# Shaping a minibinder for a DUF4406 domain-containing protein

The site on this DUF4406 domain-containing protein from Sphingobacteriaceae poses a mixed chemical problem. Its helices display a nonpolar surface of isoleucine, methionine, valine, leucine and phenylalanine, accompanied by charged side chains and exposed backbone. A binder has to cover the greasy part while leaving the polar groups with partners, whether its own or water.

Target sequence: MNKPKLYISGAITGKPDLNRTKFANATKTFRDLGYIVVNPHEICYDLKEDEWNQCMRRCIIALMDCDTVILLDDWQSSTGATVEYQLAFGIGMEVFNIDLFLKCIQP

Starting minibinder, 67 residues: MNEFKIQAMAAVAGMSVEEVREFIRQHPGKVFSEIGKLLAERNGVDADEMLDRIILELFKAARRRLQ

All structures and outcomes here come from computation, with nothing measured at the bench. Each mutant is made from the running best and compared with it, and every replacement is in the binder.

## Helix 4 and the target's helical face

The first mutant carries L66→F, near the end of binder helix 4, where leucine rests against target F89 and G90. Predicted affinity after L66→F stands about level with that of the running best. The phenylalanine reaches target Y85 and Q86 and keeps F89, but leaves G90. The larger ring seems to trade one patch of surface for another, and L66 stays.

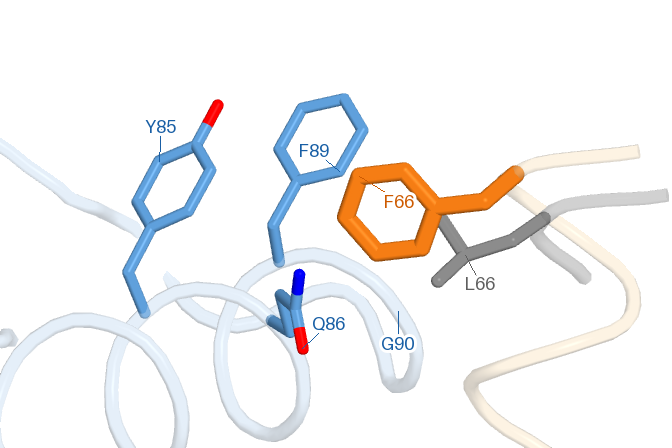
L66→F beside target Y85, Q86, F89 and G90, with the old side chain gray, the new one orange and target residues blue. The close-ups each come from a single predicted structure, whose polar contacts are dashed; some don't hold up in repeat predictions, and the text doesn't count them.

The next mutant combines D48→K, I55→F and A62→W along helix 4. D48 forms a salt bridge with target R57, I55 lies against target R57 and I60, and A62 meets target L87 and G90. On this prediction, the combination would make binding far weaker. No reliable bound arrangement emerges. Lysine could repel the arginine and either aromatic ring could crowd the interface, but their effects cannot be separated.

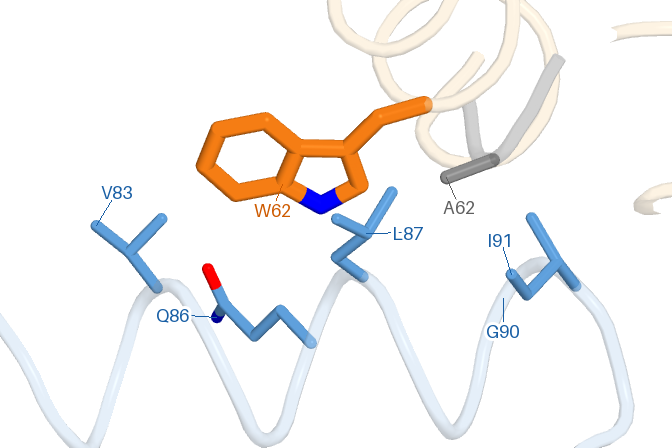
A62→W with target V83, Q86, L87, G90 and I91.

R65→H changes a helix 4 arginine that leans on target G90. The predicted outcome is essentially no change in affinity. Histidine keeps that contact and hydrogen-bonds to the glycine's backbone, while binder F32 picks up target I61. The new bond may do little more than replace one to water, and R65 is retained.

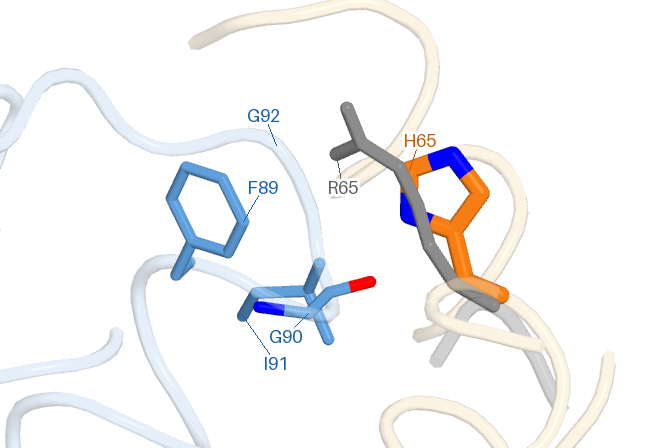
R65→H near target F89, G90, I91 and G92.

L51→Y, I54→E and L66→I come together, all in helix 4. L51 touches target R57 and I61, I54 only grazes that same I61, and L66 covers target F89 and G90. The modelled grip of this mutant loosens sharply. Its position on the target is uncertain, so no new contacts can be read. Added bulk and charge near a nonpolar patch may disturb either the interface or the binder's own packing.

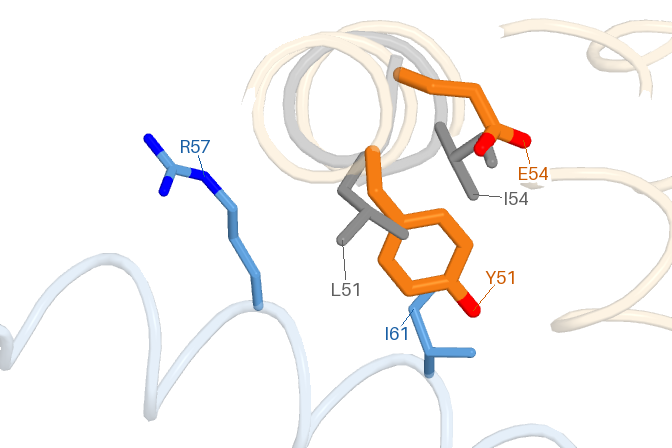
L51→Y and I54→E laid onto the earlier design's pose, beside target R57 and I61.

I55→N puts a small amide in place of the helix 4 isoleucine that contacts target R57 and I60. Computed affinity after I55→N stands below that of the running best. The mutant cannot be placed with confidence. Asparagine is both polar and a poor helix former, which plausibly makes it a bad neighbour for target I60.

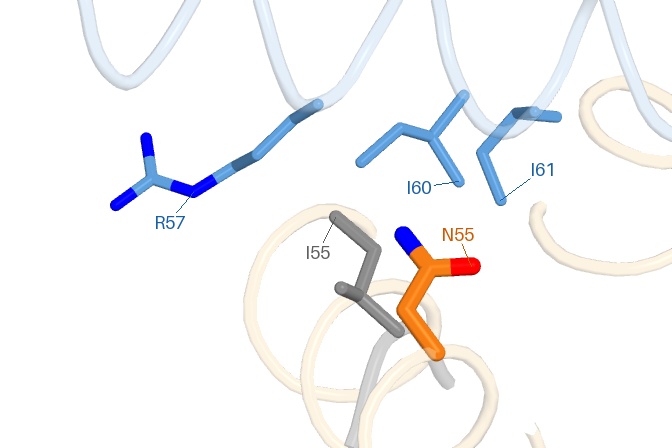
I55→N laid onto the earlier design's pose, with target R57, I60 and I61.

A62→Q lengthens the helix 4 side chain facing target L87 and G90. On this prediction, binding would be hardly different. Glutamine still touches target L87 and hydrogen-bonds to the backbone of target Q86. Elsewhere, binder R65 gains a bond to the target backbone, but binder D48 loses its salt bridge. These and other shifts appear to cancel, and A62 stays.

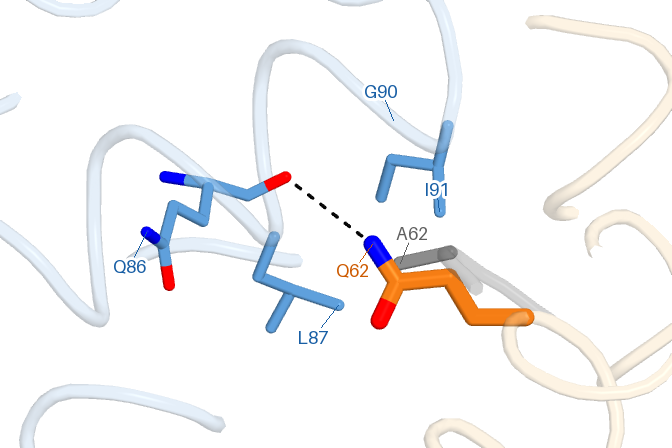
A62→Q among target Q86, L87, G90 and I91.

## Hydrogen bonds to target D65 and I91

S33→Q alters a helix 3 residue whose backbone hydrogen-bonds to target D65. The expected outcome is no appreciable change in affinity. Glutamine gives up that bond and settles against target I61. Binder M9 and F32 gain nonpolar contacts, while binder N2 loses its hydrogen bond and packing on target R57 thins. This looks like an even exchange, and it is not carried forward.

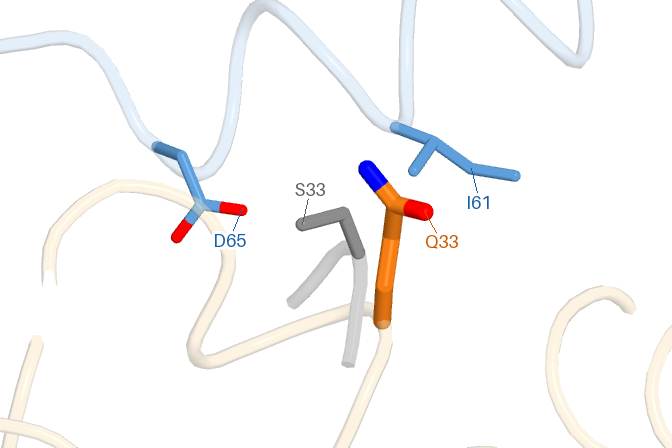
S33→Q beside target I61 and D65.

N2→M replaces the asparagine in the binder's opening loop that hydrogen-bonds to the backbone of target I91. The predicted grip neither tightens nor loosens noticeably. Methionine finds no lasting contact, but the backbone of binder K5 now bonds to that of target I91, which may compensate. The starting design remains the running best.

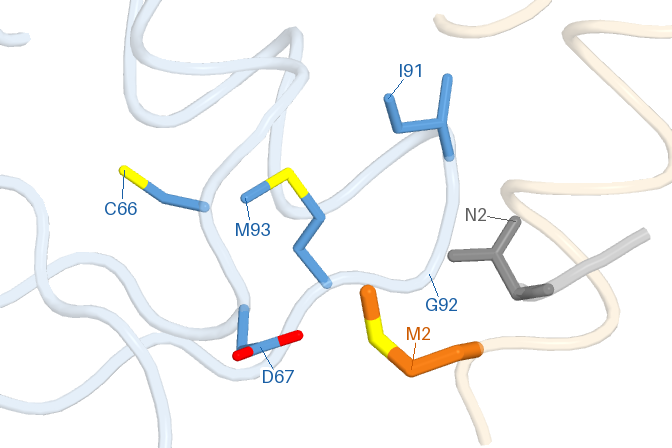
N2→M with target C66, D67, I91, G92 and M93.

## Along binder helices 1 and 4

One mutant joins D48→Y, A62→V and L66→R. D48 pairs with target R57, A62 sits against target L87 and G90, and L66 against target F89 and G90. Predicted affinity after these replacements stands below that of the running best. No dependable complex is found. Loss of the salt bridge, a branched side chain at position 62 and a charge beside target F89 are all possible causes.

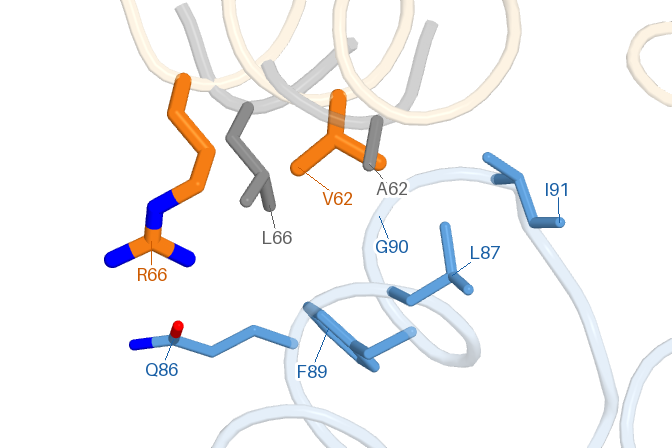
A62→V and L66→R with target Q86, L87, F89, G90 and I91.

L56→A trims a helix 4 leucine that has no persistent contact with the target. On this prediction, L56→A would make binding stronger, and the mutant becomes the running best. Alanine makes no steady contact either. Binder F32 gains packing on target D65 and binder L66 on target Q86, while binder L51 and D52 stop packing against target R57. The effect is presumably indirect, perhaps through alanine's preference for helices or a small shift in how helix 4 sits.

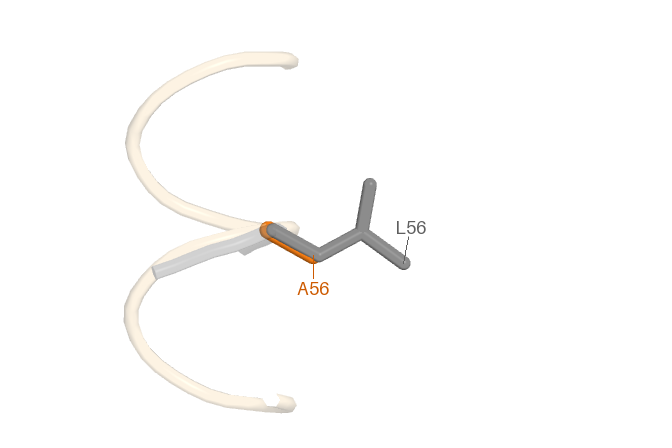
L56→A, with no target residue close enough to be drawn.

K5→I changes a helix 1 lysine that hydrogen-bonds to the backbone of target M64 and C66 and lies along target M64, I91 and M93. The predicted outcome is a large loss of affinity. The binder has no well-defined placement. Lysine offers a hydrocarbon stem tipped with a hydrogen-bond donor, and isoleucine probably falls short because it has neither the reach nor the donor.

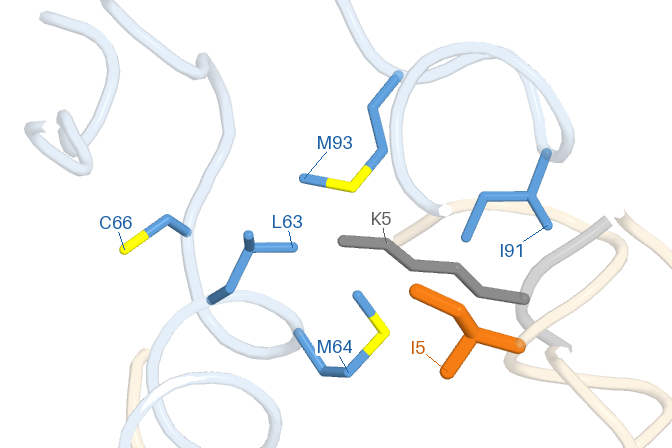
K5→I with target L63, M64, C66, I91 and M93.

F4→W, D52→I and I55→Q are made together. F4 in helix 1 touches target I91, D52 forms a salt bridge with target R57, and I55 now rests on target I60 and I61. The computed grip loosens greatly. No trustworthy contacts can be assigned. The mutant enlarges a ring, removes a charge partner and makes a nonpolar contact polar, and any of these could contribute.

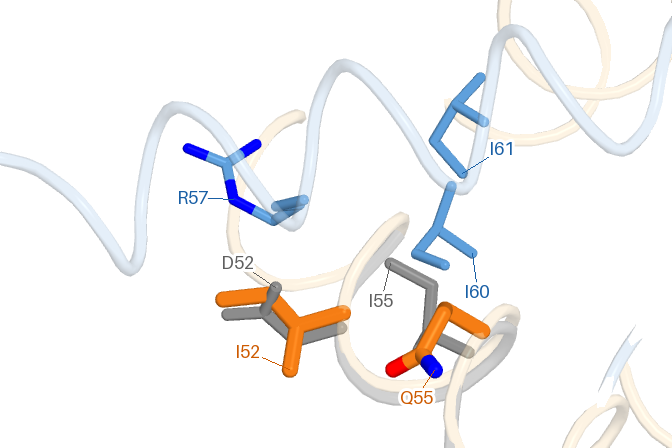
I55→Q and D52→I laid onto the earlier design's pose, near target R57, I60 and I61.

I55→Q alone isolates the replacement facing target I60 and I61. Expected affinity after I55→Q stands below that of the running best. Glutamine hydrogen-bonds to the backbone of target R57 and touches R57 and I60, but leaves I61. As with asparagine, an amide seems a poor substitute for nonpolar packing here, even with a new bond. The loss is smaller than in the triple mutant, suggesting that F4→W, D52→I or both add a cost there.

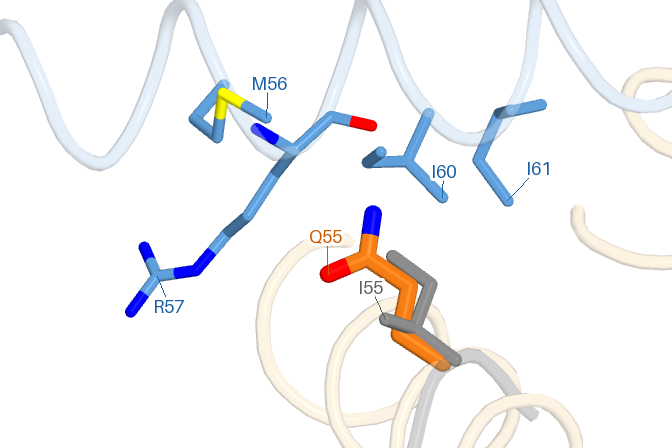
I55→Q with target M56, R57, I60 and I61.

## The loop and helix beside target D65

F32→E replaces a helix 3 ring that lies against target M64 and D65, at a position whose backbone also bonds to D65. On this prediction, F32→E would make binding far stronger, and it joins L56→A in the running best. Glutamate touches the same residues, although it brings a like charge close to target D65. Binder S33 gains a hydrogen bond to that aspartate, binder V31 exchanges its backbone bond to it for packing, and binder G29 loses a bond to target K5. These contacts do not readily explain so large a gain.

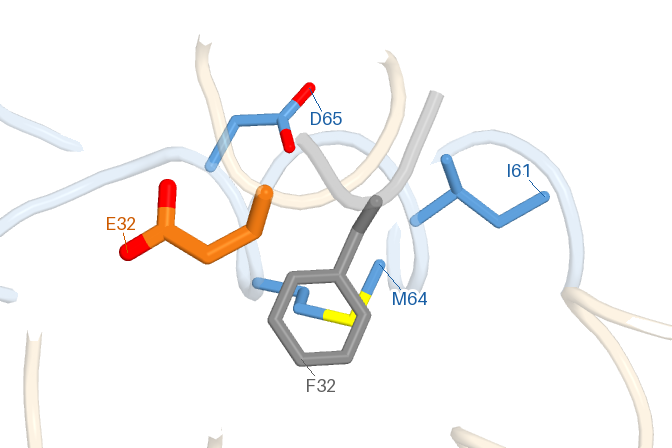
F32→E beside target I61, M64 and D65.

The next mutant combines A11→K, V31→L and E32→F. A11 in helix 1 has no steady target contact, V31 in the loop touches target D65, and E32 touches target M64 and D65. The predicted outcome is a gain of affinity, and all three replacements are carried forward. K11 makes no lasting contact, L31 rests on target D65, and the restored F32 meets target M64 and recovers its backbone bond to D65. Since phenylalanine fares much worse than glutamate in the previous background, the gain may depend on K11, L31 or their interplay with position 32, but no mutant isolates the cause.

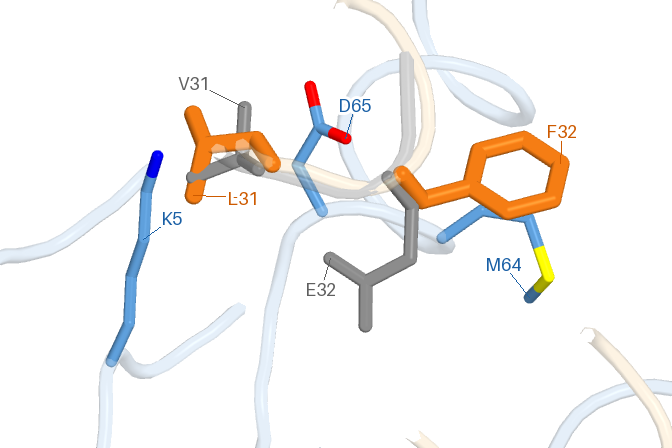
E32→F and V31→L with target K5, M64 and D65.

## The patch around target I60 and L87

I55→M, F59→L and R65→A all fall in helix 4. I55 contacts target I60 and I61, F59 spans target I60, V83 and L87, and R65 now hydrogen-bonds to the backbone of target F89 and G90. The modelled grip loosens markedly. Methionine touches target I60 and M64, leucine reaches only target L87, and alanine touches target G90 without the hydrogen bonds. Thinner nonpolar coverage and lost backbone bonds are both plausible reasons, and the running best stands.

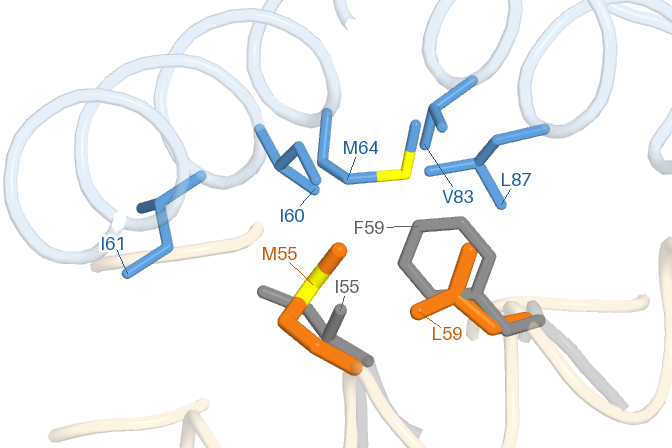
I55→M and F59→L with target I60, I61, M64, V83 and L87.

F4→D, I55→F and A62→V change three nonpolar contacts: F4 with target I91, I55 with target I60 and I61, and A62 with target L87 and G90. Predicted affinity after these replacements stands far below that of the running best. The bound arrangement is too uncertain to interpret. A carboxylate beside target I91 and extra bulk along helix 4 could each be responsible, and none of the three is kept.

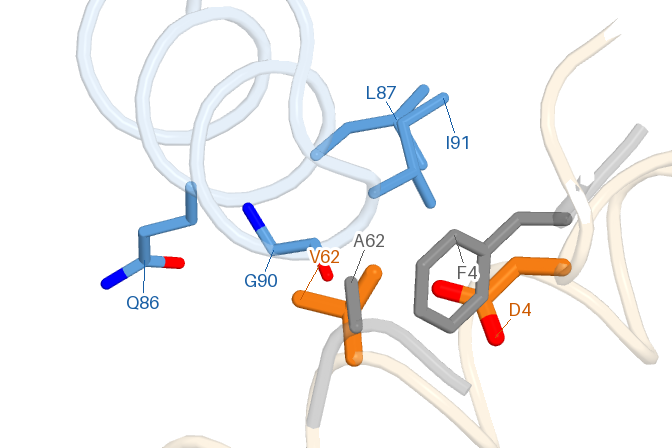
A62→V and F4→D with target Q86, L87, G90 and I91.

## The interface as a whole

The best design overall carries A11→K, V31→L and L56→A, with position 32 back at phenylalanine. Its complex is modelled with confidence, and its predicted affinity is far above that of the starting design.

Final sequence: MNEFKIQAMAKVAGMSVEEVREFIRQHPGKLFSEIGKLLAERNGVDADEMLDRIIAELFKAARRRLQ

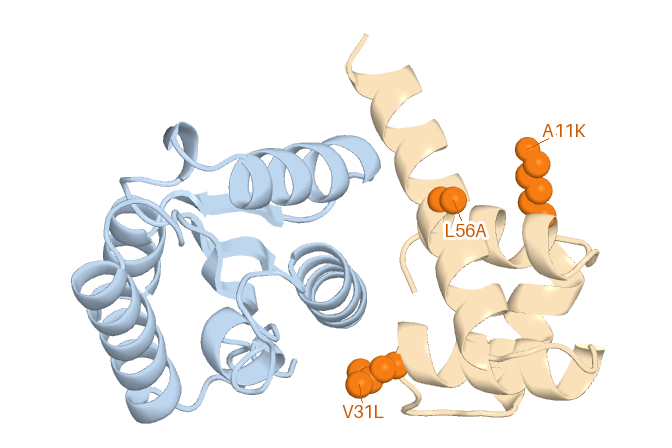
The whole final complex, with the target pale blue, the binder pale orange and the side chains that differ from the start as orange spheres.

The predictions favor a helix that lays nonpolar side chains across the target's greasy surface: binder I55 on target I60 and I61, L58 on target M64 and I91, F59 on target I60, V83 and L87, and A62 on target L87 and G90. Binder F4 adds cover over target I91. Around this core, the favored design pairs acidic D48 and D52 with target R57, offers donors from K5 and R65 to the target backbone, and meets target D65 with residues 31 to 33.

Single replacements make the clearest case for keeping lysine at position 5 and avoiding amides at position 55. Positions 2, 33, 62, 65 and 66 each tolerate the one replacement tried alone, and position 32 can hold glutamate or phenylalanine. Mutants that remove an acid facing target R57, shrink F59, or put valine or tryptophan at position 62 all lose predicted affinity, though always alongside other changes. Overall, the predictions favor preserving the nonpolar core and its polar anchors while varying the residues beside target D65 and those just outside the contact surface, such as position 56.